Researcher: The target is a DUF2513 domain-containing protein from Pseudomonadota: MKLDKDLVREILLAVEASNEDPLGWTVLNLEGRDAKEVSYHVMLLHEAGLIVGQDLSTCDGLEWLPKRLTYKGHEFLDTVRDGEVWRRTKAGAEKAGVAGLGVLLELGKAYGKEVLKEKLGIELP

The starting antibody Fv is: VH: QVQLVQSGAEVRKPGASVKVSCKASGDTSTDITISWVRQAPGQGLEWMGGIDLEEGATNYAQAFQGRVTITANESTSTAYMELSSLRSEDTAIYYCARATLELAAEDYWGAGTLVTVSS VL: DIQMTQSPSTLSASIGDRVTITCRASEGIYSILAWYQQKPGKAPKLLIYKASNLESGAPSRFSGSGSGTDFTLTISSLQPDDFATYYCQQGLRTPKTFGGGTKLEIK

Folding the sequences together gives this model.
């Protein structure tokens, strides 16, 4: 199952928005998304350290639920929250031909600095 | 080995408040929550509220909203539950219990603190 | 709030019997269900977590099954130490509600 870059961002946004029960688990309701596809991405985001997730998988199939964003997850989401940053990040990942979550994070940081510089005239390290 | 040590029994009059402590020792786990669960004489278990020790976030059962406050002191590894405006119906054993993310269940429990509310 | 309905409330059985206790959630809780054993005057003790995982140190005669809304605790061959009260608890959302309990008694 291939990494869907838009689904990564959709999941992170949905987890952020679902903070009404800080002691509970998030049930994702992503319209138009297959449940196993969502679970696969939750698993990858957990493995990458962007969310805290729980493996509920059985011999009958893959099942994962998110709980919350990690610090790293918040940083990545904040970087790619801007629509222009996200557009450039995806385009850069496509041009590179191979993109894991780690590379996607690096591209988000780079384009985040570029867009901020363009908007505010600030040079960031 | 994880141990949860609770403060001793309390007697209170109606309208007063009580604060029960729960000290965790030997716990090296991350992503720990502490729950408070009460059990009135001859009754079942009732979840009152909990706290995420790492982030300090709390939530409370609706039945106790406005009367219960759960706090923690990380430097002493101690959680506290304060219940105000006590009634005779609040006479119960109050347990603290801890959970980890991996288990999603309370794997260690304190021995309980008896709170008696009487005139 | 998620309601947890446990049945039966009281169960009489003999040593060696196979016993089942059921727990039903008012809405789907995936497999985020725990079973506890409580003896008089003692704190509850975790037996099963995530519906079917036996807690370390719990006897192998205990097993759990189910997902979604319907869950079962099974004791394959009842021992004297197993006469106690059993509780289920959902952990999906706060309040983390308990079932009403099942008192398992000597027949």
């Amino acid at each position: 199952m291939k990494l869907d870059k838009d689904l990564v961002r959709e999941i992170l946004l949905a987890v952020e928005a679902s903070n009404e029960d800080p002691l509970g688990w998030t049930v994702l309701n992503l319209e138009g998304r297959d449940a196993k596809e969502v679970s696969y991405h939750v698993m990858l985001l957990h493995e990458a350290g962007l969310i805290v997730g729980q493996d509920l998988s059985t011999c009958d199939g893959l099942e994962w639920l998110p709980k919350r964003l990690t610090y790293k997850g918040h940083e990545f989401l904040d970087t790619v929250r801007d629509g222009e940053v996200w557009r450039r990040t995806k385009a850069g990942a496509e041009k590179a031909g191979v993109a894991g979550l780690g590379v996607l994070l690096e591209l988000g940081k780079a384009y985040g600095k570029e867009v901020l510089k363009e908007k505010l005239g600030i040079e960031l390290p | 080995q994880v141990q949860l040590v609770q403060s001793g029994a309390e007697v209170r009059k109606p309208g007063a408040s009580v604060k029960v402590s729960c000290k965790a020792s030997g716990d090296t786990s991350t992503d720990i929550t502490i729950s408070w669960v009460r059990q009135a004489p001859g009754q079942g278990l009732e979840w009152m509220g909990g706290i995420d020790l790492e982030e300090g976030a709390t939530n409370y059962a609706q039945a106790f909203q406005g009367r219960v406050t759960i706090t923690a002191n990380e430097s002493t590894s101690t959680a506290y539950m304060e219940l105000s405006s006590l009634r005779s119906e609040d006479t119960a054993i109050y347990y603290c219990a801890r959970a980890t993310l991996e288990l999603a269940a309370e794997d260690y429990w304190g021995a309980g603190t008896l709170v008696t509310v009487s005139s | 709030d998620i309601q947890m309905t446990q049945s039966p409330s009281t169960l009489s059985a003999s040593i060696g019997d196979r016993v089942t206790i059921t727990c039903r959630a008012s809405e789907g809780i995936y497999s985020i269900l725990a079973w506890y054993q409580q003896k008089p005057g003692k704190a509850p003790k975790l037996l099963i977590y995530k519906a079917s995982n036996l807690e370390s140190g719990a006897p192998s005669r205990f097993s759990g099954s189910g997902s979604g809304t319907d869950f079962t605790l099974t004791i394959s061959s009842l021992q004297p130490d197993d006469f106690a009260t059993y509780y289920c608890q959902q952990g999906l959302r706060t309040p983390k509600t308990f079932g009403g309990g099942t008192k398992l008694e000597i027949k």

Modeller: All structures and binding effects here are computed, not measured.

Researcher: Each chain is numbered sequentially, with H: for heavy, L: for light and no prefix for the target. The first trial changes D to Q at position H:52, Y to S at L:30 and G to T at L:91. What happens?

Modeller: It is predicted to bind more weakly than the start. In CDR-L1, the L:Y30 ring lies against V27, L56, E63 and L65. Serine offers only a hydrogen bond to E63, probably poor compensation. The other substituted residues remain peripheral.

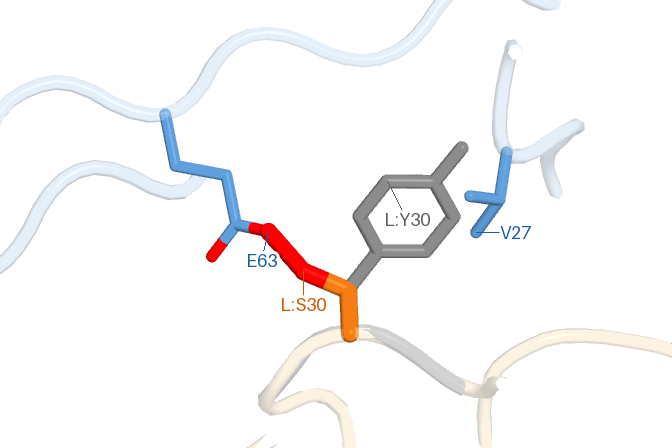
Y to S at L:30 near V27 and E63, with the old binder overlaid on the new pose; old side chains are gray, new ones orange and target residues blue. Here and below, any dashes link polar atoms that lie close in one sampled model; a bond that most other predictions lack is treated as absent in the text.

Researcher: What about T to Q at position H:33, L to K at H:101 and R to N at L:93?

Modeller: The calculation strongly disfavors them. H:Q33 gains contact with L23, but lysine at H:101, in CDR-H3, loses leucine's W25 packing and backbone hydrogen bond to Q54. Its positive charge also sits near R68, suggesting repulsion.

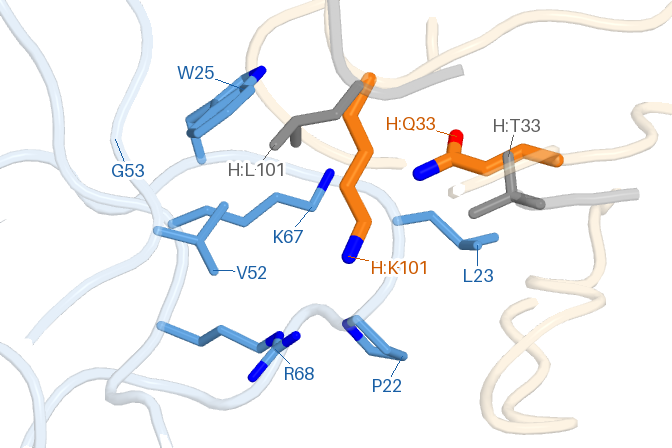
L to K at H:101 and T to Q at H:33, with L23, W25, K67 and R68.

Researcher: And G to A at position H:50, S to L at L:31 and I to V at L:32?

Modeller: These are expected to hurt. L:L31 gains contact with L56, but the shorter L:V32 no longer reaches W25, and L:L92 loses V27. Thinner hydrophobic packing may be responsible.

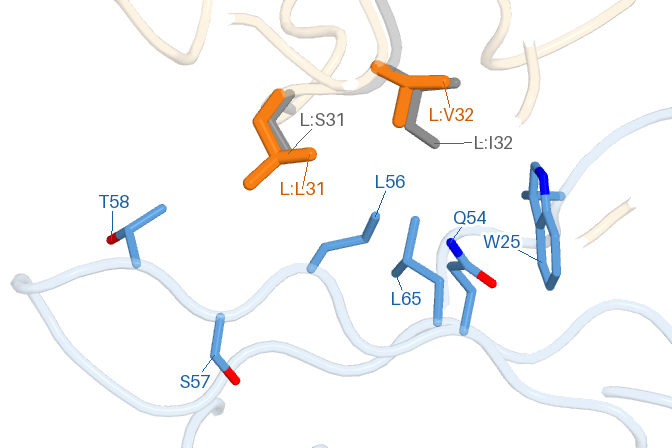
I to V at L:32 and S to L at L:31, with W25 and L56.

Researcher: Suppose we change D to G at position H:31, I to M at H:51, K to R at L:50 and L to Y at L:92.

Modeller: The predicted effect is strongly negative. L:Y92 adds W25 packing and L:R50 bonds to the D55 backbone, but L:Y30 loses V27 and H:L101 loses its Q54 bond. No single substitution can be blamed.

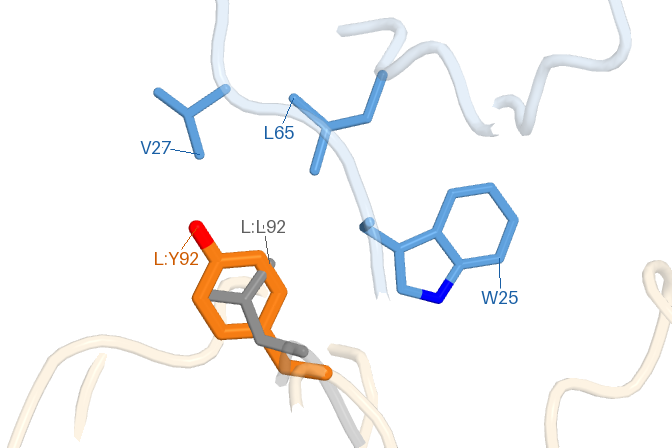
L to Y at L:92, with W25, V27 and L65.

Researcher: How about E to G at position H:55, L to Y at H:101 and E to Y at H:102?

Modeller: This is expected to be a weaker binder. H:Y101 spreads across W25, V52, G53 and K67, exchanging the Q54 hydrogen bond for one to the G53 backbone. Glycine at H:55 removes a salt bridge to R68 and supplies nothing instead, which may outweigh the added packing.

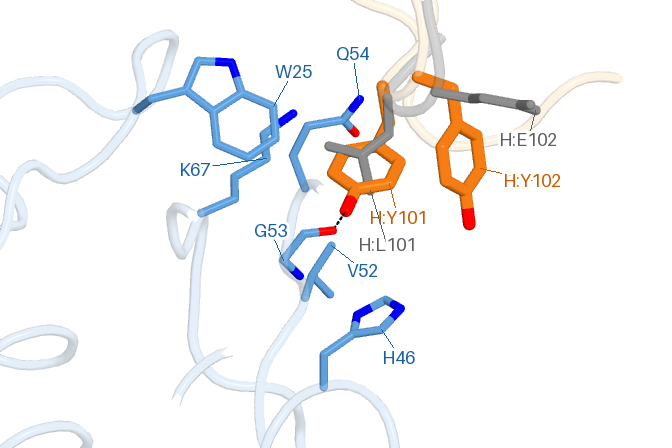
L to Y at H:101 and E to Y at H:102, with W25, V52, G53, Q54 and K67.

Researcher: What of Y to N at position L:30, S to N at L:31, G to R at L:91 and T to V at L:94?

Modeller: The calculation disfavors this set, and the pose shifts. L:N30 engages E63 but abandons the hydrophobic patch. Valine lacks threonine's hydroxyl, and L:94 stops hydrogen bonding to D21. The backbone bond between L:L92 and W25 also disappears.

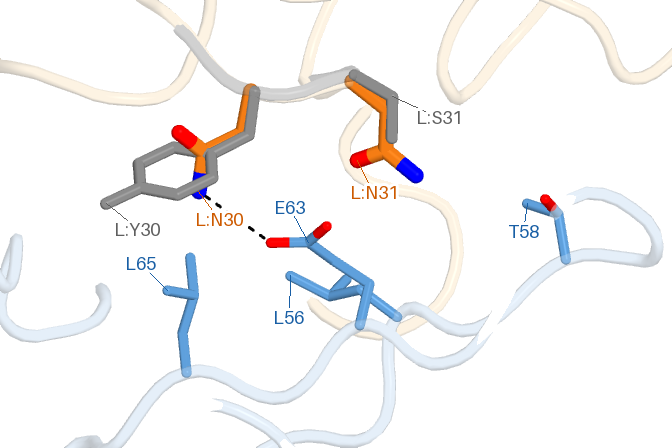
Y to N at L:30 and S to N at L:31 near L56, T58, E63 and L65, with the old binder overlaid on the new pose.

Researcher: Take D to T at position H:31, G to L at L:91 and L to D at L:92.

Modeller: It is predicted to bind far more weakly, leaving the starting Fv as the best design so far. The pose is too uncertain to assign contacts, though aspartate plausibly suits the nonpolar site beside V27 poorly.

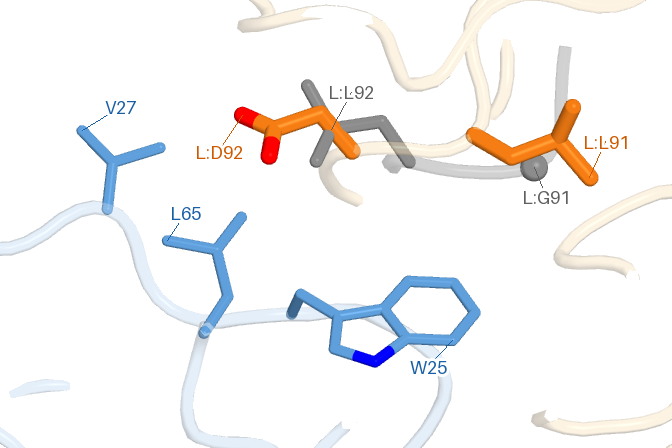
L to D at L:92 and G to L at L:91, with W25, V27 and L65.

Researcher: And E to I at position H:55, I to L at L:32 and L to F at L:92?

Modeller: These are expected to help, and all carry forward. In CDR-L3, L:F92 keeps the backbone bond to W25 while its ring covers W25, V27 and L65, a good match for a nonpolar surface. L:L32 retains W25 and L56, and L:K50 gains a hydrogen bond to Q54. H:I55 rests against R68, so the old salt bridge appears dispensable. Credit belongs to the combination.

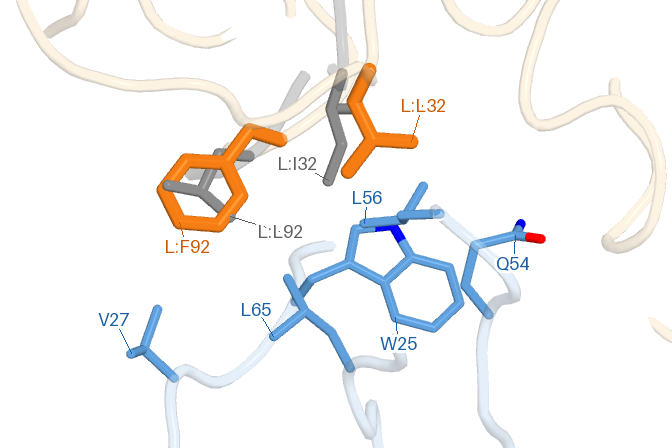
L to F at L:92 and I to L at L:32, with W25, V27, L56 and L65.

Researcher: From there, what about G to P at position H:50, D to P at H:52, L to F at L:32 and R to M at L:93?

Modeller: The predicted effect is strongly negative, and no reliable pose emerges. The prolines could distort CDR-H2, or phenylalanine could crowd the space by W25 and L56, but both ideas are conjecture.

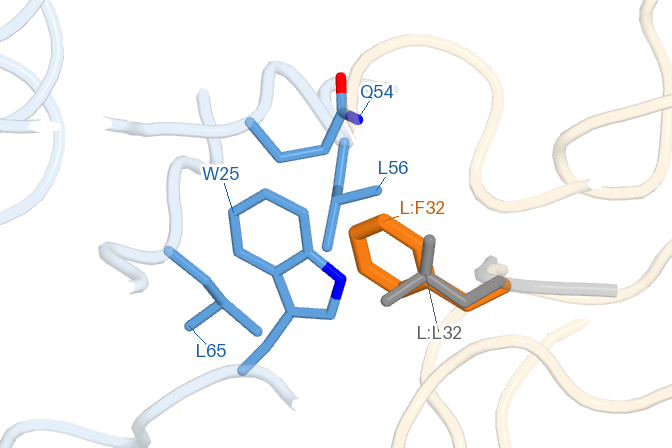
L to F at L:32 near W25 and L56, with the variant overlaid on the earlier design's pose.

Researcher: How do L to R at position H:101, A to L at H:104 and L to I at L:32 fare?

Modeller: They are disfavored by the calculation. H:R101 loses V52 but keeps W25 and the Q54 bond, adding H46 and a bond to the G53 backbone. H:L104 gains W25 and Q54, and L:I32 preserves leucine's contacts. These contacts do not explain the decline.

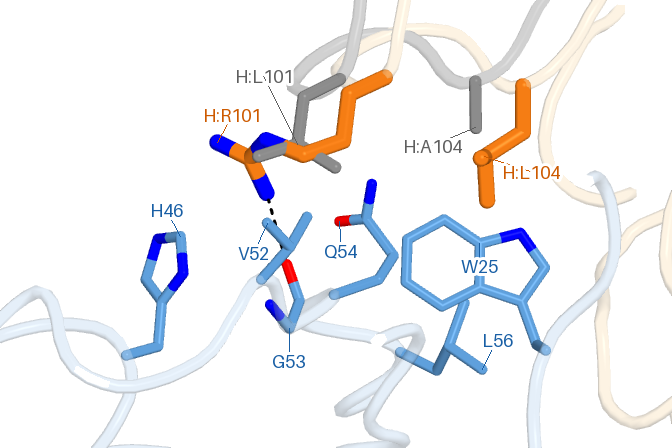
L to R at H:101 and A to L at H:104, with W25, H46, V52, G53 and Q54.

Researcher: Consider A to L at position H:57, Y to R at L:30 and K to R at L:96.

Modeller: This is expected to be a much weaker binder. H:L57 still meets P22, and L:R30 forms a salt bridge with E63 but gives up V27, L56 and L65. Every replacement tried for L:Y30 trades that patch for a polar link to E63, which suggests the ring matters, although other substitutions always accompany it.

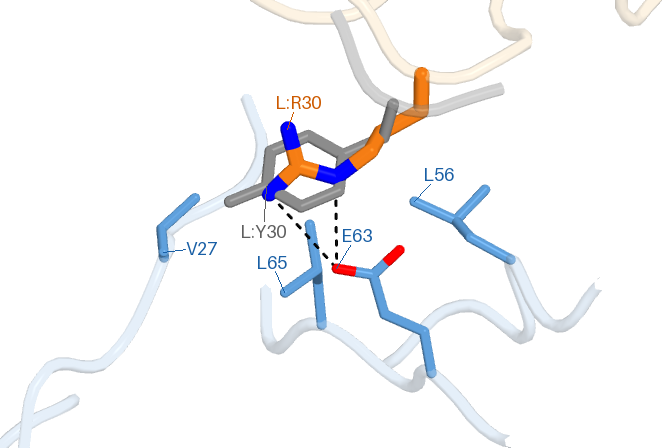
Y to R at L:30, with V27, L56, E63 and L65.

Researcher: What about E to D at position H:54, A to P at H:104, S to T at L:31 and K to F at L:96?

Modeller: It is predicted to bind more tightly and becomes the best design so far. Lysine at L:96 only grazes L23, whereas phenylalanine settles against L23 and G24. That nonpolar contact is the likeliest contributor, since the other substituted residues hardly meet the target, but it is not isolated.

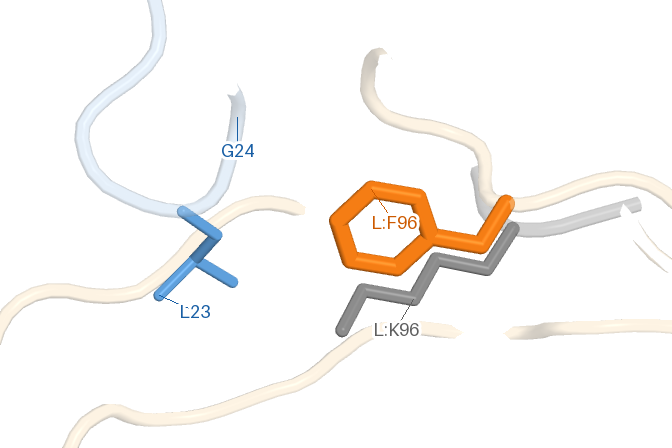
K to F at L:96, with L23 and G24.

Researcher: Building on that, what of D to H at position H:52, R to S at L:93 and F to Y at L:96?

Modeller: These are expected to hurt badly. L:Y96 hydrogen bonds to the L23 backbone but loses phenylalanine's packing, so the hydroxyl may displace the ring. H:H52 and L:S93 also shed faint contacts.

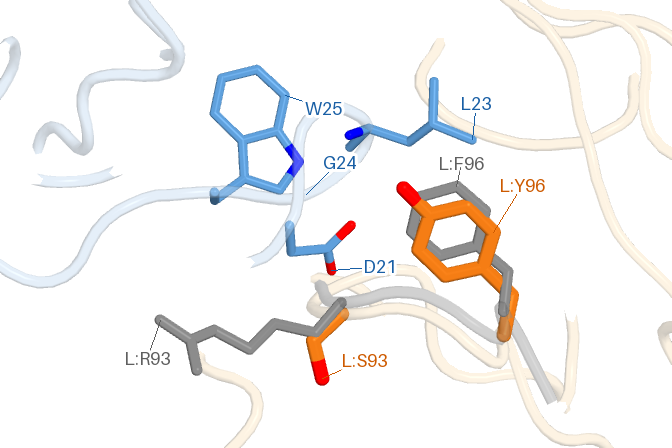
F to Y at L:96 and R to S at L:93, with D21, L23, G24 and W25.

Researcher: And T to P at position H:33, P to R at H:104, L to V at L:32 and G to F at L:91?

Modeller: The calculation strongly disfavors them. H:R104 reaches L23, W25 and Q54 but brings positive charge near K67, and L:V32 again falls short of W25. Both may cost more than a new salt bridge between H:D52 and K67 returns.

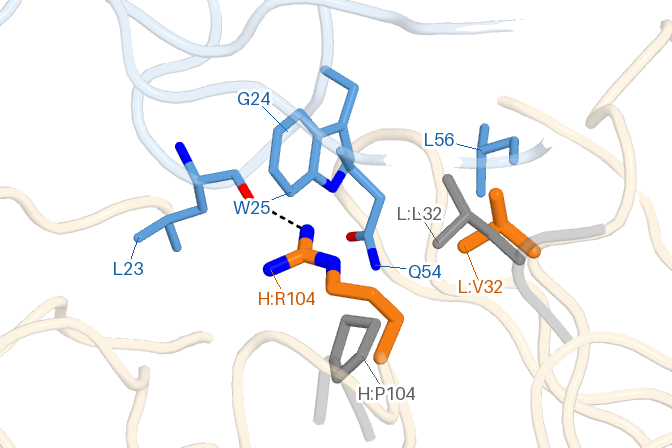
P to R at H:104 and L to V at L:32, with L23, W25, Q54 and L56.

Researcher: Which design is best overall?

Modeller: The one combining H:D54, H:I55, H:P104, L:T31, L:L32, L:F92 and L:F96. It has a confidently modelled interface and is predicted to bind far more tightly than the start: VH: QVQLVQSGAEVRKPGASVKVSCKASGDTSTDITISWVRQAPGQGLEWMGGIDLDIGATNYAQAFQGRVTITANESTSTAYMELSSLRSEDTAIYYCARATLELPAEDYWGAGTLVTVSS VL: DIQMTQSPSTLSASIGDRVTITCRASEGIYTLLAWYQQKPGKAPKLLIYKASNLESGAPSRFSGSGSGTDFTLTISSLQPDDFATYYCQQGFRTPFTFGGGTKLEIK

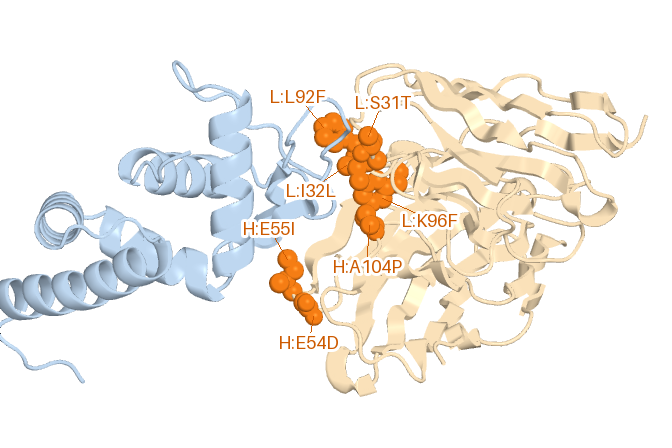
The final complex, with the target pale blue, the binder pale orange and side chains that differ from the start as orange spheres.

Researcher: What does this target want from a binder?

Modeller: The predictions favor nonpolar coverage from L23 and W25 across to V27, L56 and L65. That means tyrosine at L:30, phenylalanine at L:92 and L:96, and leucine at L:32 and H:101. Hydrogen bonds frame this core: L:T94 and H:N59 to D21, the L:92 backbone to W25, and L:K50 and the H:101 backbone to Q54. At the edge, H:A57 meets P22, while R68 takes packing from H:I55 and a salt bridge from H:D31.

With the caveat that substitutions always come in groups, the predictions argue against trading ring packing for a polar bond, shortening L:32 to valine, or placing positive charge near K67 and R68.